The target is the phage integrase N-terminal SAM-like domain-containing protein from Clostridium.

Target sequence: MSELRNKMKMYMELKGYSSITIKYYLRNISNFAKFYNKSPQLLGEKEINGYLYYCITEKQLTERSVNIIYSTLKLLYTKILM

Starting nanobody sequence: QVQLQESGGGLVQAGGSLTLSCAVSGLTFSNFNMGWFRQAPGKEREFVAAIRASDGSTYYTDSVKGRFTISRDNAKNTVFLQMNSLKPEDTAVYYCAANFSLFRRISGDPDIYVYWGQGTQVTVSS

Predicted complex (target, then binder):
């Protein structure tokens, strides 16, 4: 997590994200990893969809909150982990 | 509350046409790949068509290529399936489904679709 966290943070700083946005994105990654008790490197599309579904149905998060979590995971998997 | 509501099913003669619609609410439509699946009595649910959120790319199962066209209207939060040259083997309940548009791959695997409609019956008589 600390290596992945640092890569994500550095990428977001270089792209000009606000410190507040970076804080939320890093928290979202941590919560995702904790949900499955695995590094995100070991997780895939089914786990991502399942987590987002859990956020909607069990946590009853708003559409706005879920969209932020979705944006976090999209950035992580398409730019950091590939 | 997310809802996917299919409409446009019915009874049609072989060779005829139908347009299915799926109205989507309770989600940010532009973040979702949309798909159509169908299930005939006694058979497993099968993939029909899908359309990608990001670039509108379409994918079809071989048995419907050239006859069916999937499209989406992001302004109306609606996905469509235009079905032409219908055959009796197209008879099924048709389901609209949604998947988060996170990965580039669009998939016919029903296990990755997180939201499903209730289905609409299409019956093609000979």
């Amino acid at each position: 997590m600390s290596e992945l966290r640092n890569k994500m943070k550095m990428y977001m700083e270089l792209k000009g994200y606000s410190s507040i946005t970076i804080k939320y994105y890093l928290r979202n990654i941590s919560n995702f990893a904790k949900f499955y008790n695995k590094s995100p490197q070991l997780l895939g599309e089914k786990e991502i969809n399942g987590y987002l579904y859990y956020c909607i149905t069990e946590k009853q998060l708003t559409e706005r909150s879920v969209n932020i979590i979705y944006s976090t995971l999209k950035l992580l998997y398409t730019k950091i982990l590939m | 509350q997310v809802q996917l509501q299919e409409s446009g099913g019915g009874l049609v003669q072989a060779g005829g046409s139908l347009t299915l619609s799926c109205a989507v609410s309770g989600l940010t439509f532009s973040n979702f790949n949309m798909g159509w699946f169908r299930q005939a009595p006694g058979k497993e649910r099968e993939f029909v068509a899908a359309i990608r959120a990001s670039d509108g790319s379409t994918y079809y199962t071989d048995s419907v290529k050239g006859r069916f066209t999937i499209s989406r209207d992001n302004a109306k939060n609606t996905v469509f399936l235009q079905m032409n040259s219908l055959k009796p083997e197209d008879t099924a309940v048709y389901y609209c489904a949604a998947n988060f548009s996170l990965f580039r791959r669009i998939s016919g695997d029903p296990d990755i679709y997180v939201y499903w409609g209730q289905g609409t019956q299409v019956t093609v008589s000979s």

Every structure and binding outcome here is predicted by computer rather than measured.

## Design 1: T28S/R105L

With T28S/R105L in the nanobody (numbered sequentially along the chain), predicted binding drops. In CDR1, T28 hydrogen-bonds to target E63 and N67, while R105 in CDR3 forms a salt bridge with target E45. Serine keeps the hydroxyl but loses a methyl group, and leucine removes the charge. The variant cannot be placed reliably on the target, and either mutation could be responsible.

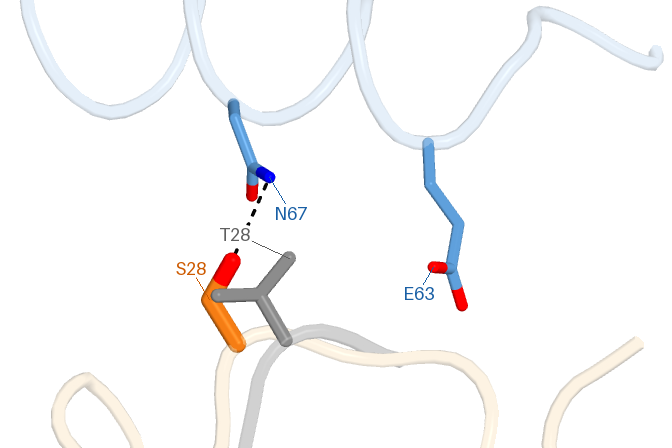
T28S beside target E63 and N67, with the old side chain gray, the new one orange and target residues blue. Throughout, dashed lines are the polar contacts of just the one model drawn; the discussion ignores those that don't recur across predictions.

## Design 2: N99I/I112P

N99I/I112P is flagged for a predicted loss of affinity. In CDR3, N99 only grazes target E45 and N49, whereas I112 rests against target E45 and K46 and makes a backbone hydrogen bond with N49. Proline restricts the backbone and lacks an amide hydrogen, so it may distort the loop. No dependable complex emerges, however, and N99I may contribute.

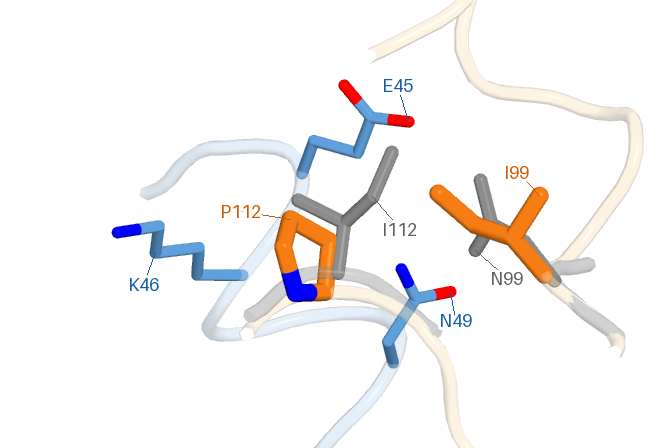
N99I/I112P laid onto the earlier design's pose, with target E45, K46 and N49.

## Design 3: F100L

The consequence of F100L is weaker modelled binding. F100 in CDR3 lies against a hydrophobic patch formed by target L52, I56 and Y70. Leucine's placement is uncertain, but the loss suggests that this patch needs the ring's size or flat face as well as its hydrophobicity.

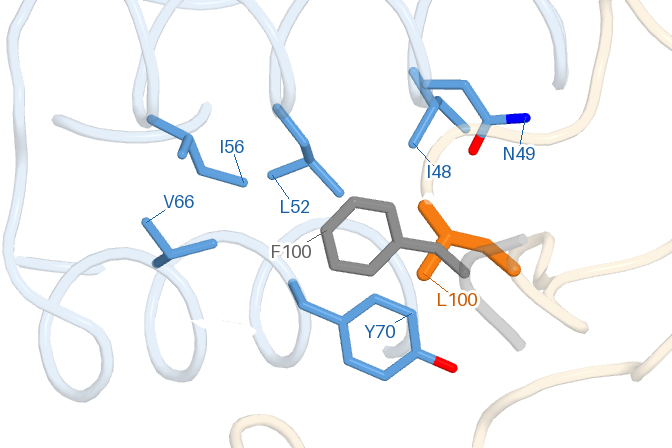
F100L among target residues including L52, I56 and Y70.

## Design 4: Y115D

Variant Y115D is predicted to be a poorer binder. Y115, at the end of CDR3, contacts target I56. A short, charged aspartate is probably an unsuitable partner for that nonpolar side chain, though its own contacts cannot be assigned.

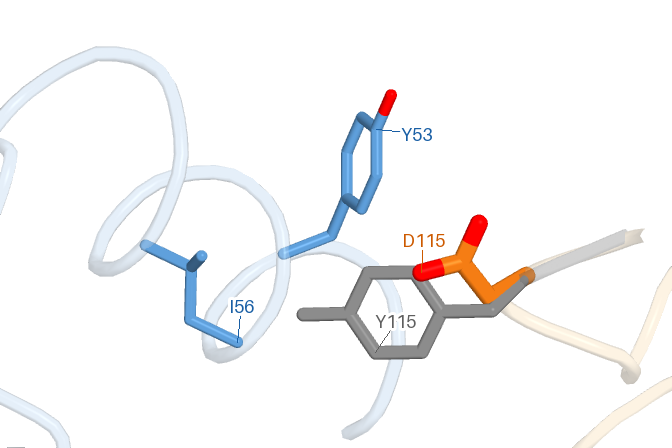
Y115D laid onto the earlier design's pose, with target Y53 and I56.

## Design 5: L102E

With L102E, computed binding falls. L102 in CDR3 nestles among target I48, Y70, L73 and K74. Glutamate might in principle pair with that lysine, but the variant has no trustworthy bound arrangement. The cost of burying a carboxylate among mostly hydrophobic neighbours is a likely explanation.

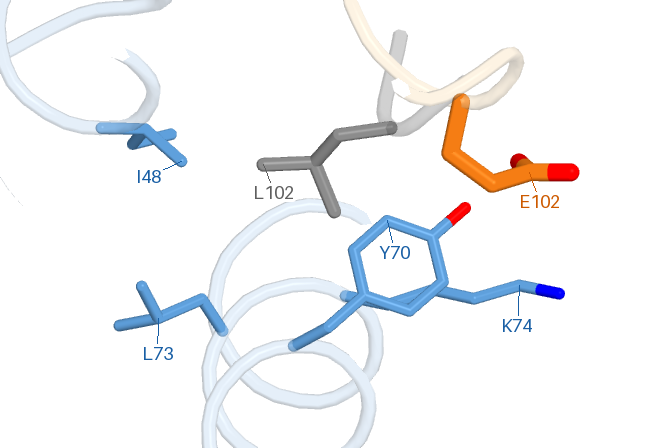
L102E with target I48, Y70, L73 and K74.

## Design 6: D111Q

D111Q carries a flag for lower expected affinity. D111 in CDR3 forms a salt bridge with target K46, which neutral glutamine cannot reproduce. Losing that attraction may explain the result, although the new complex is too uncertain to inspect.

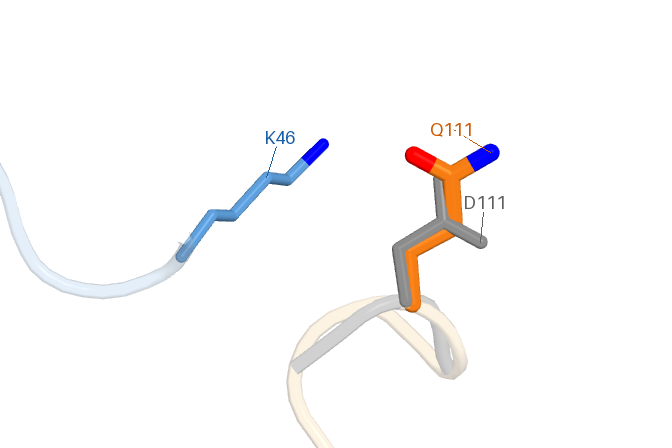
D111Q laid onto the earlier design's pose, with target K46.

## Design 7: F100T

F100T results in weakened predicted binding. Small, polar threonine replaces the ring that covers target L52, I56 and Y70, and no reliable placement is found. Since leucine also loses here, the patch appears to prefer a large aromatic side chain.

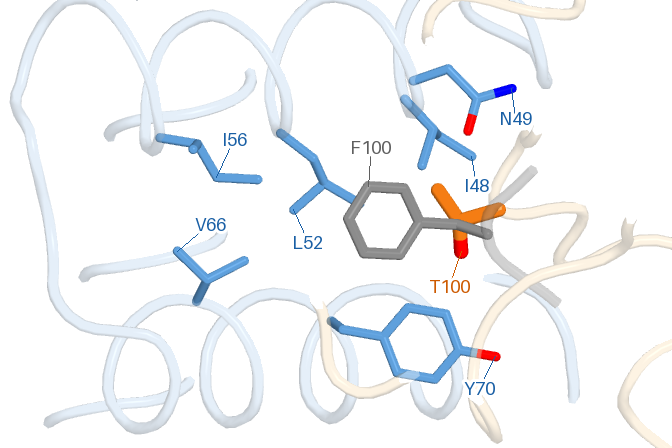
F100T among target residues including L52, I56 and Y70.

## Design 8: L27A

Variant L27A behaves as a compromised binder in the prediction. L27 in CDR1 only brushes target E63, and the alanine variant has no clear position on the target, so the contacts do not explain the loss. The starting sequence remains the working design.

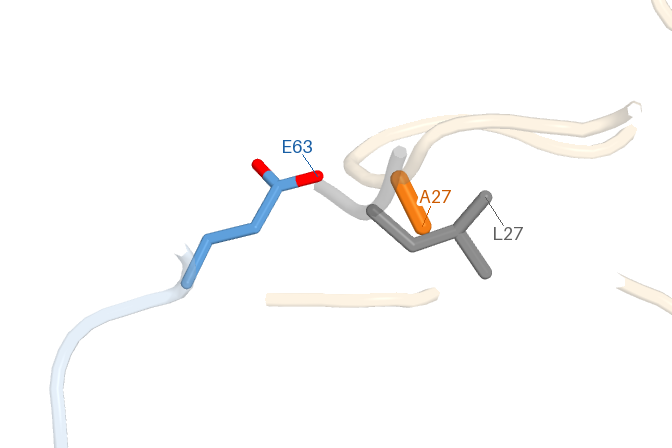
L27A beside target E63.

## Design 9: L27Y

With L27Y, predicted binding rises sharply. Where leucine hardly reaches the target, tyrosine lies against target I56, E63, V66 and N67 and hydrogen-bonds to N67. Its ring and hydroxyl seem well matched to this partly nonpolar, partly polar helical surface. Elsewhere, binder Y115 trades its packing against target I56 for a hydrogen bond to target T57. L27Y is carried into the working design.

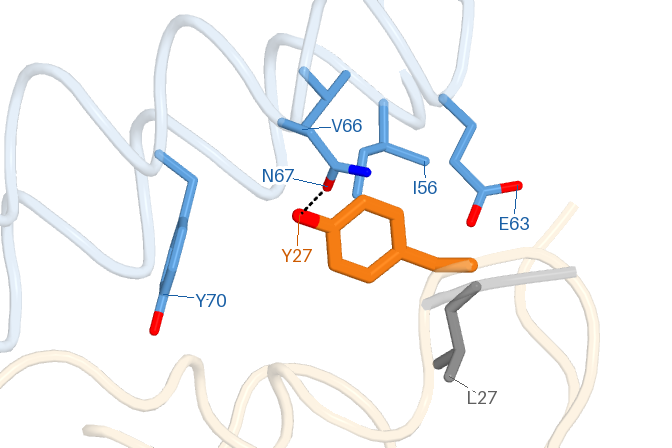
L27Y with target I56, E63, V66, N67 and Y70.

## Design 10: T28N

T28N is flagged for a computed affinity loss. Asparagine keeps the backbone hydrogen bond with target E63 and rests against that residue, but gives up threonine's side-chain hydrogen bonds to target E63 and N67. Binder Y27 also loses its packing against N67. Threonine's hydroxyl probably sits at a distance that the longer amide cannot match.

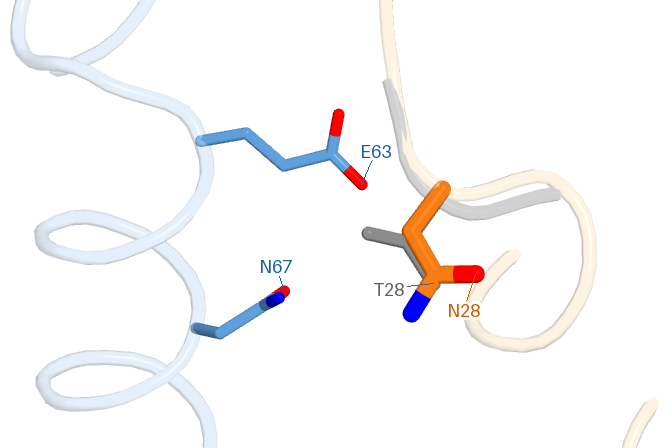
T28N beside target E63 and N67.

## Design 11: Y27L/S101T

The consequence of Y27L/S101T is much weaker predicted binding. The reversion removes the tyrosine that spans target I56, E63, V66 and N67. S101T adds a branch at a CDR3 position that makes a backbone hydrogen bond with target Y70. The new complex is unreliable. Design 9 points to the missing tyrosine as a likely cause, but the effect of S101T is not isolated.

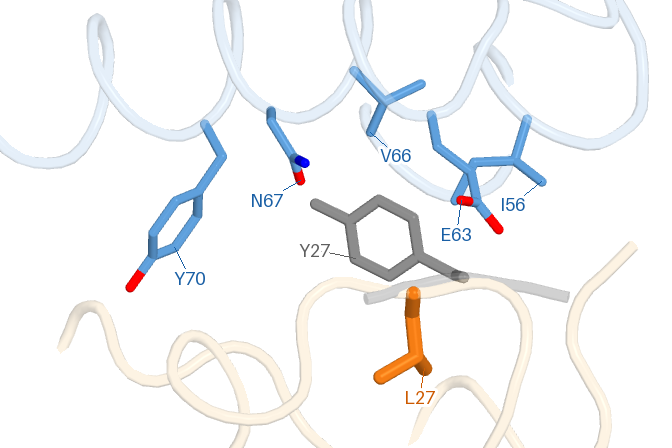
Y27L with target I56, E63, V66, N67 and Y70.

## Design 12: N99V/S101D

Variant N99V/S101D is modelled as an improved binder. Valine, like the asparagine before it, only skims target N49, and aspartate retains serine's backbone hydrogen bond with target Y70. The neighbouring loop contacts shift: binder L102 now meets target E45, and binder F103 and R104 gain backbone hydrogen bonds with it. Binder L102, D111 and V114 lose packing against target K74, K46 and Y53, respectively.

CDR3 may be seated better around E45, and the new negative charge may suit nearby target K74. Neither mutation can be credited alone, and both join the working design.

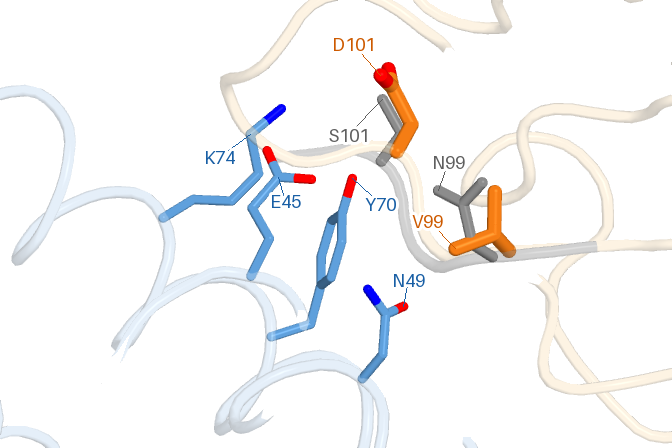
N99V/S101D with target E45, N49, Y70 and K74.

## Design 13: N31F

With N31F, modelled binding drops. N31 in CDR1 hydrogen-bonds to target N67 and leans on target Y70. Phenylalanine touches both but cannot make the bond. Binder Y27 also loses its hydrogen bond and packing with N67, bonding instead to the backbone of target L61. Binder V114 regains target Y53, while binder F100 loses packing against target N49. The bulky ring probably disturbs the polar network around N67.

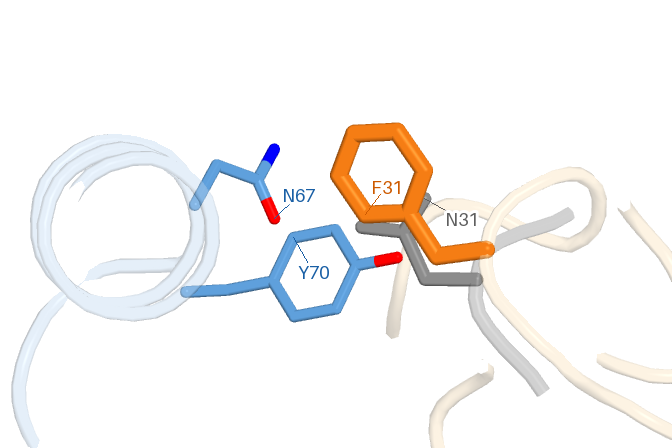
N31F beside target N67 and Y70.

## Design 14: I112S

I112S is flagged for a predicted affinity gain. Although I112 touches the target in the starting complex, it has no persistent contact in the working design, and neither does serine. Binder F103 gains packing against target G44. Direct contacts do not explain the improvement, which may come from a change in loop shape. I112S is carried forward.

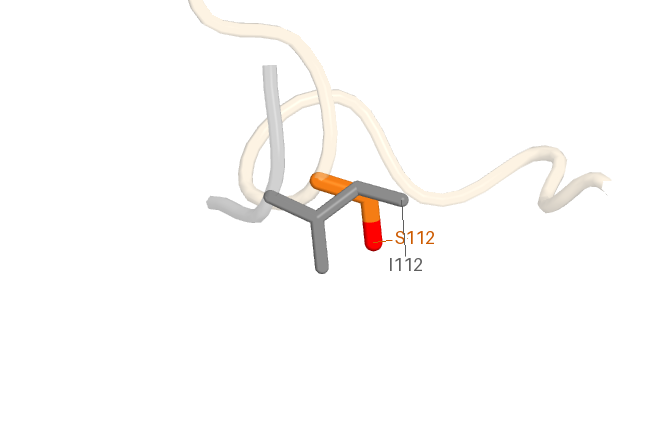
I112S, with no target residue close enough to be drawn.

## Design 15: Y27D

Y27D leads to greatly weakened computed binding. Aspartate makes backbone hydrogen bonds with target E63 and N67, but loses the ring's packing against target E63, V66 and N67 and brings a like charge close to E63. Binder T28 loses its hydrogen bonds to E63 and N67 as well. Repulsion and lost packing probably outweigh the contacts gained: a salt bridge from binder R105 to target E45, and binder Y115 against target I56.

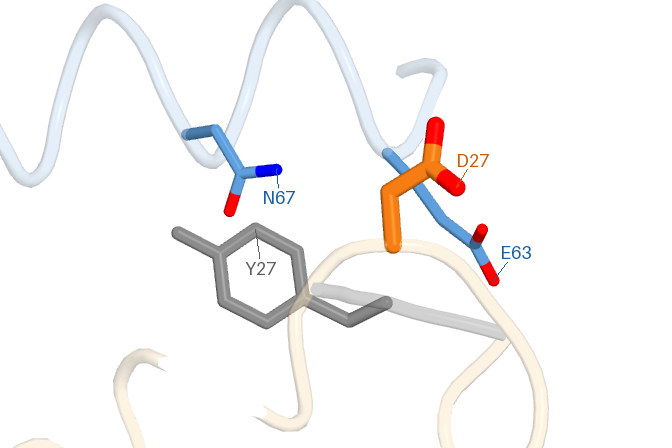
Y27D with target E63 and N67, the old binder laid onto the new pose.

## Design 16: Y27L

Variant Y27L is predicted to be a far poorer binder. Leucine makes only glancing contact with target I56 and E63, replacing neither tyrosine's broad packing nor its hydrogen bond to target N67. Binder V2 also loses contact with I56, and binder F100 loses its backbone hydrogen bond with target N49. Made alone, the reversion shows that the working design still depends on Y27.

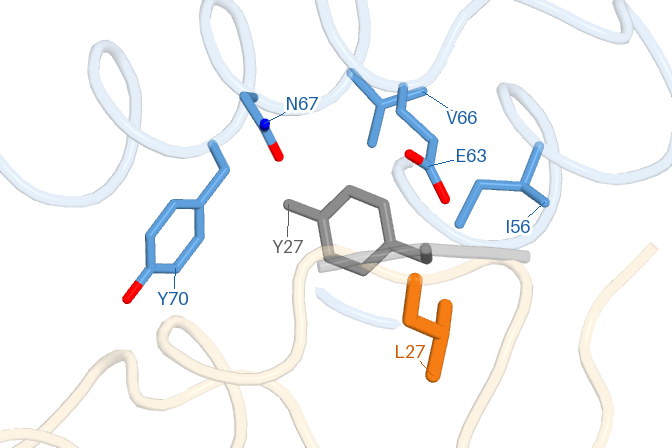
Y27L with target I56, E63, V66, N67 and Y70.

## What the predictions favor

The best design is design 14, which carries L27Y/N99V/S101D/I112S. It is predicted to bind far better than the start, with a confidently modelled interface.

Final sequence: QVQLQESGGGLVQAGGSLTLSCAVSGYTFSNFNMGWFRQAPGKEREFVAAIRASDGSTYYTDSVKGRFTISRDNAKNTVFLQMNSLKPEDTAVYYCAAVFDLFRRISGDPDSYVYWGQGTQVTVSS

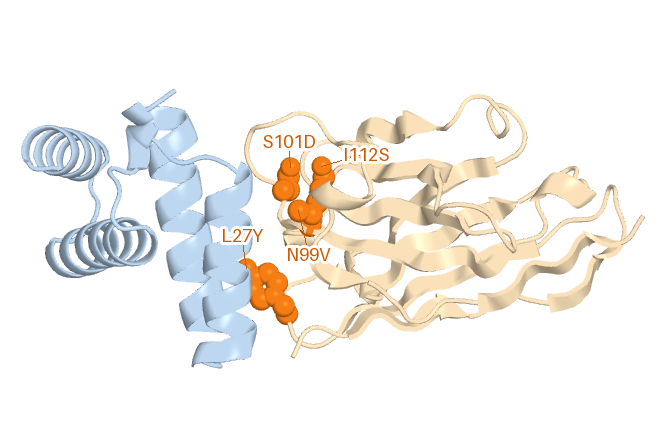
The final complex, with the target pale blue, the binder pale orange and side chains that differ from the start as orange spheres.

In CDR1, the predictions favor tyrosine at 27, covering target E63, V66 and N67 and hydrogen-bonding to N67. Alanine, leucine and aspartate all fare worse. Beside it they favor compact hydrogen-bonding residues: T28 for target E63 and N67, and N31 for N67.

In CDR3, they favor aromatic F100 against target L52, I56 and Y70, and hydrophobic L102 against target I48 and Y70. Binder F103 lies against target G44, E45, I48 and Y77, and both it and binder R104 make backbone hydrogen bonds with E45, though neither position is varied. V99 and D101 are favored as a pair, and in the final complex D101 forms a salt bridge with target K74. Serine is preferred to isoleucine at 112, apparently indirectly, and tyrosine to aspartate at 115, which ends up against target Y53.

The predictions argue against acidic side chains at binder positions 27, 102 and 115, smaller residues at 100, asparagine at 28 and a bulky ring at 31. Replacing binder D111 with neutral glutamine is also disfavored, at least in the starting design.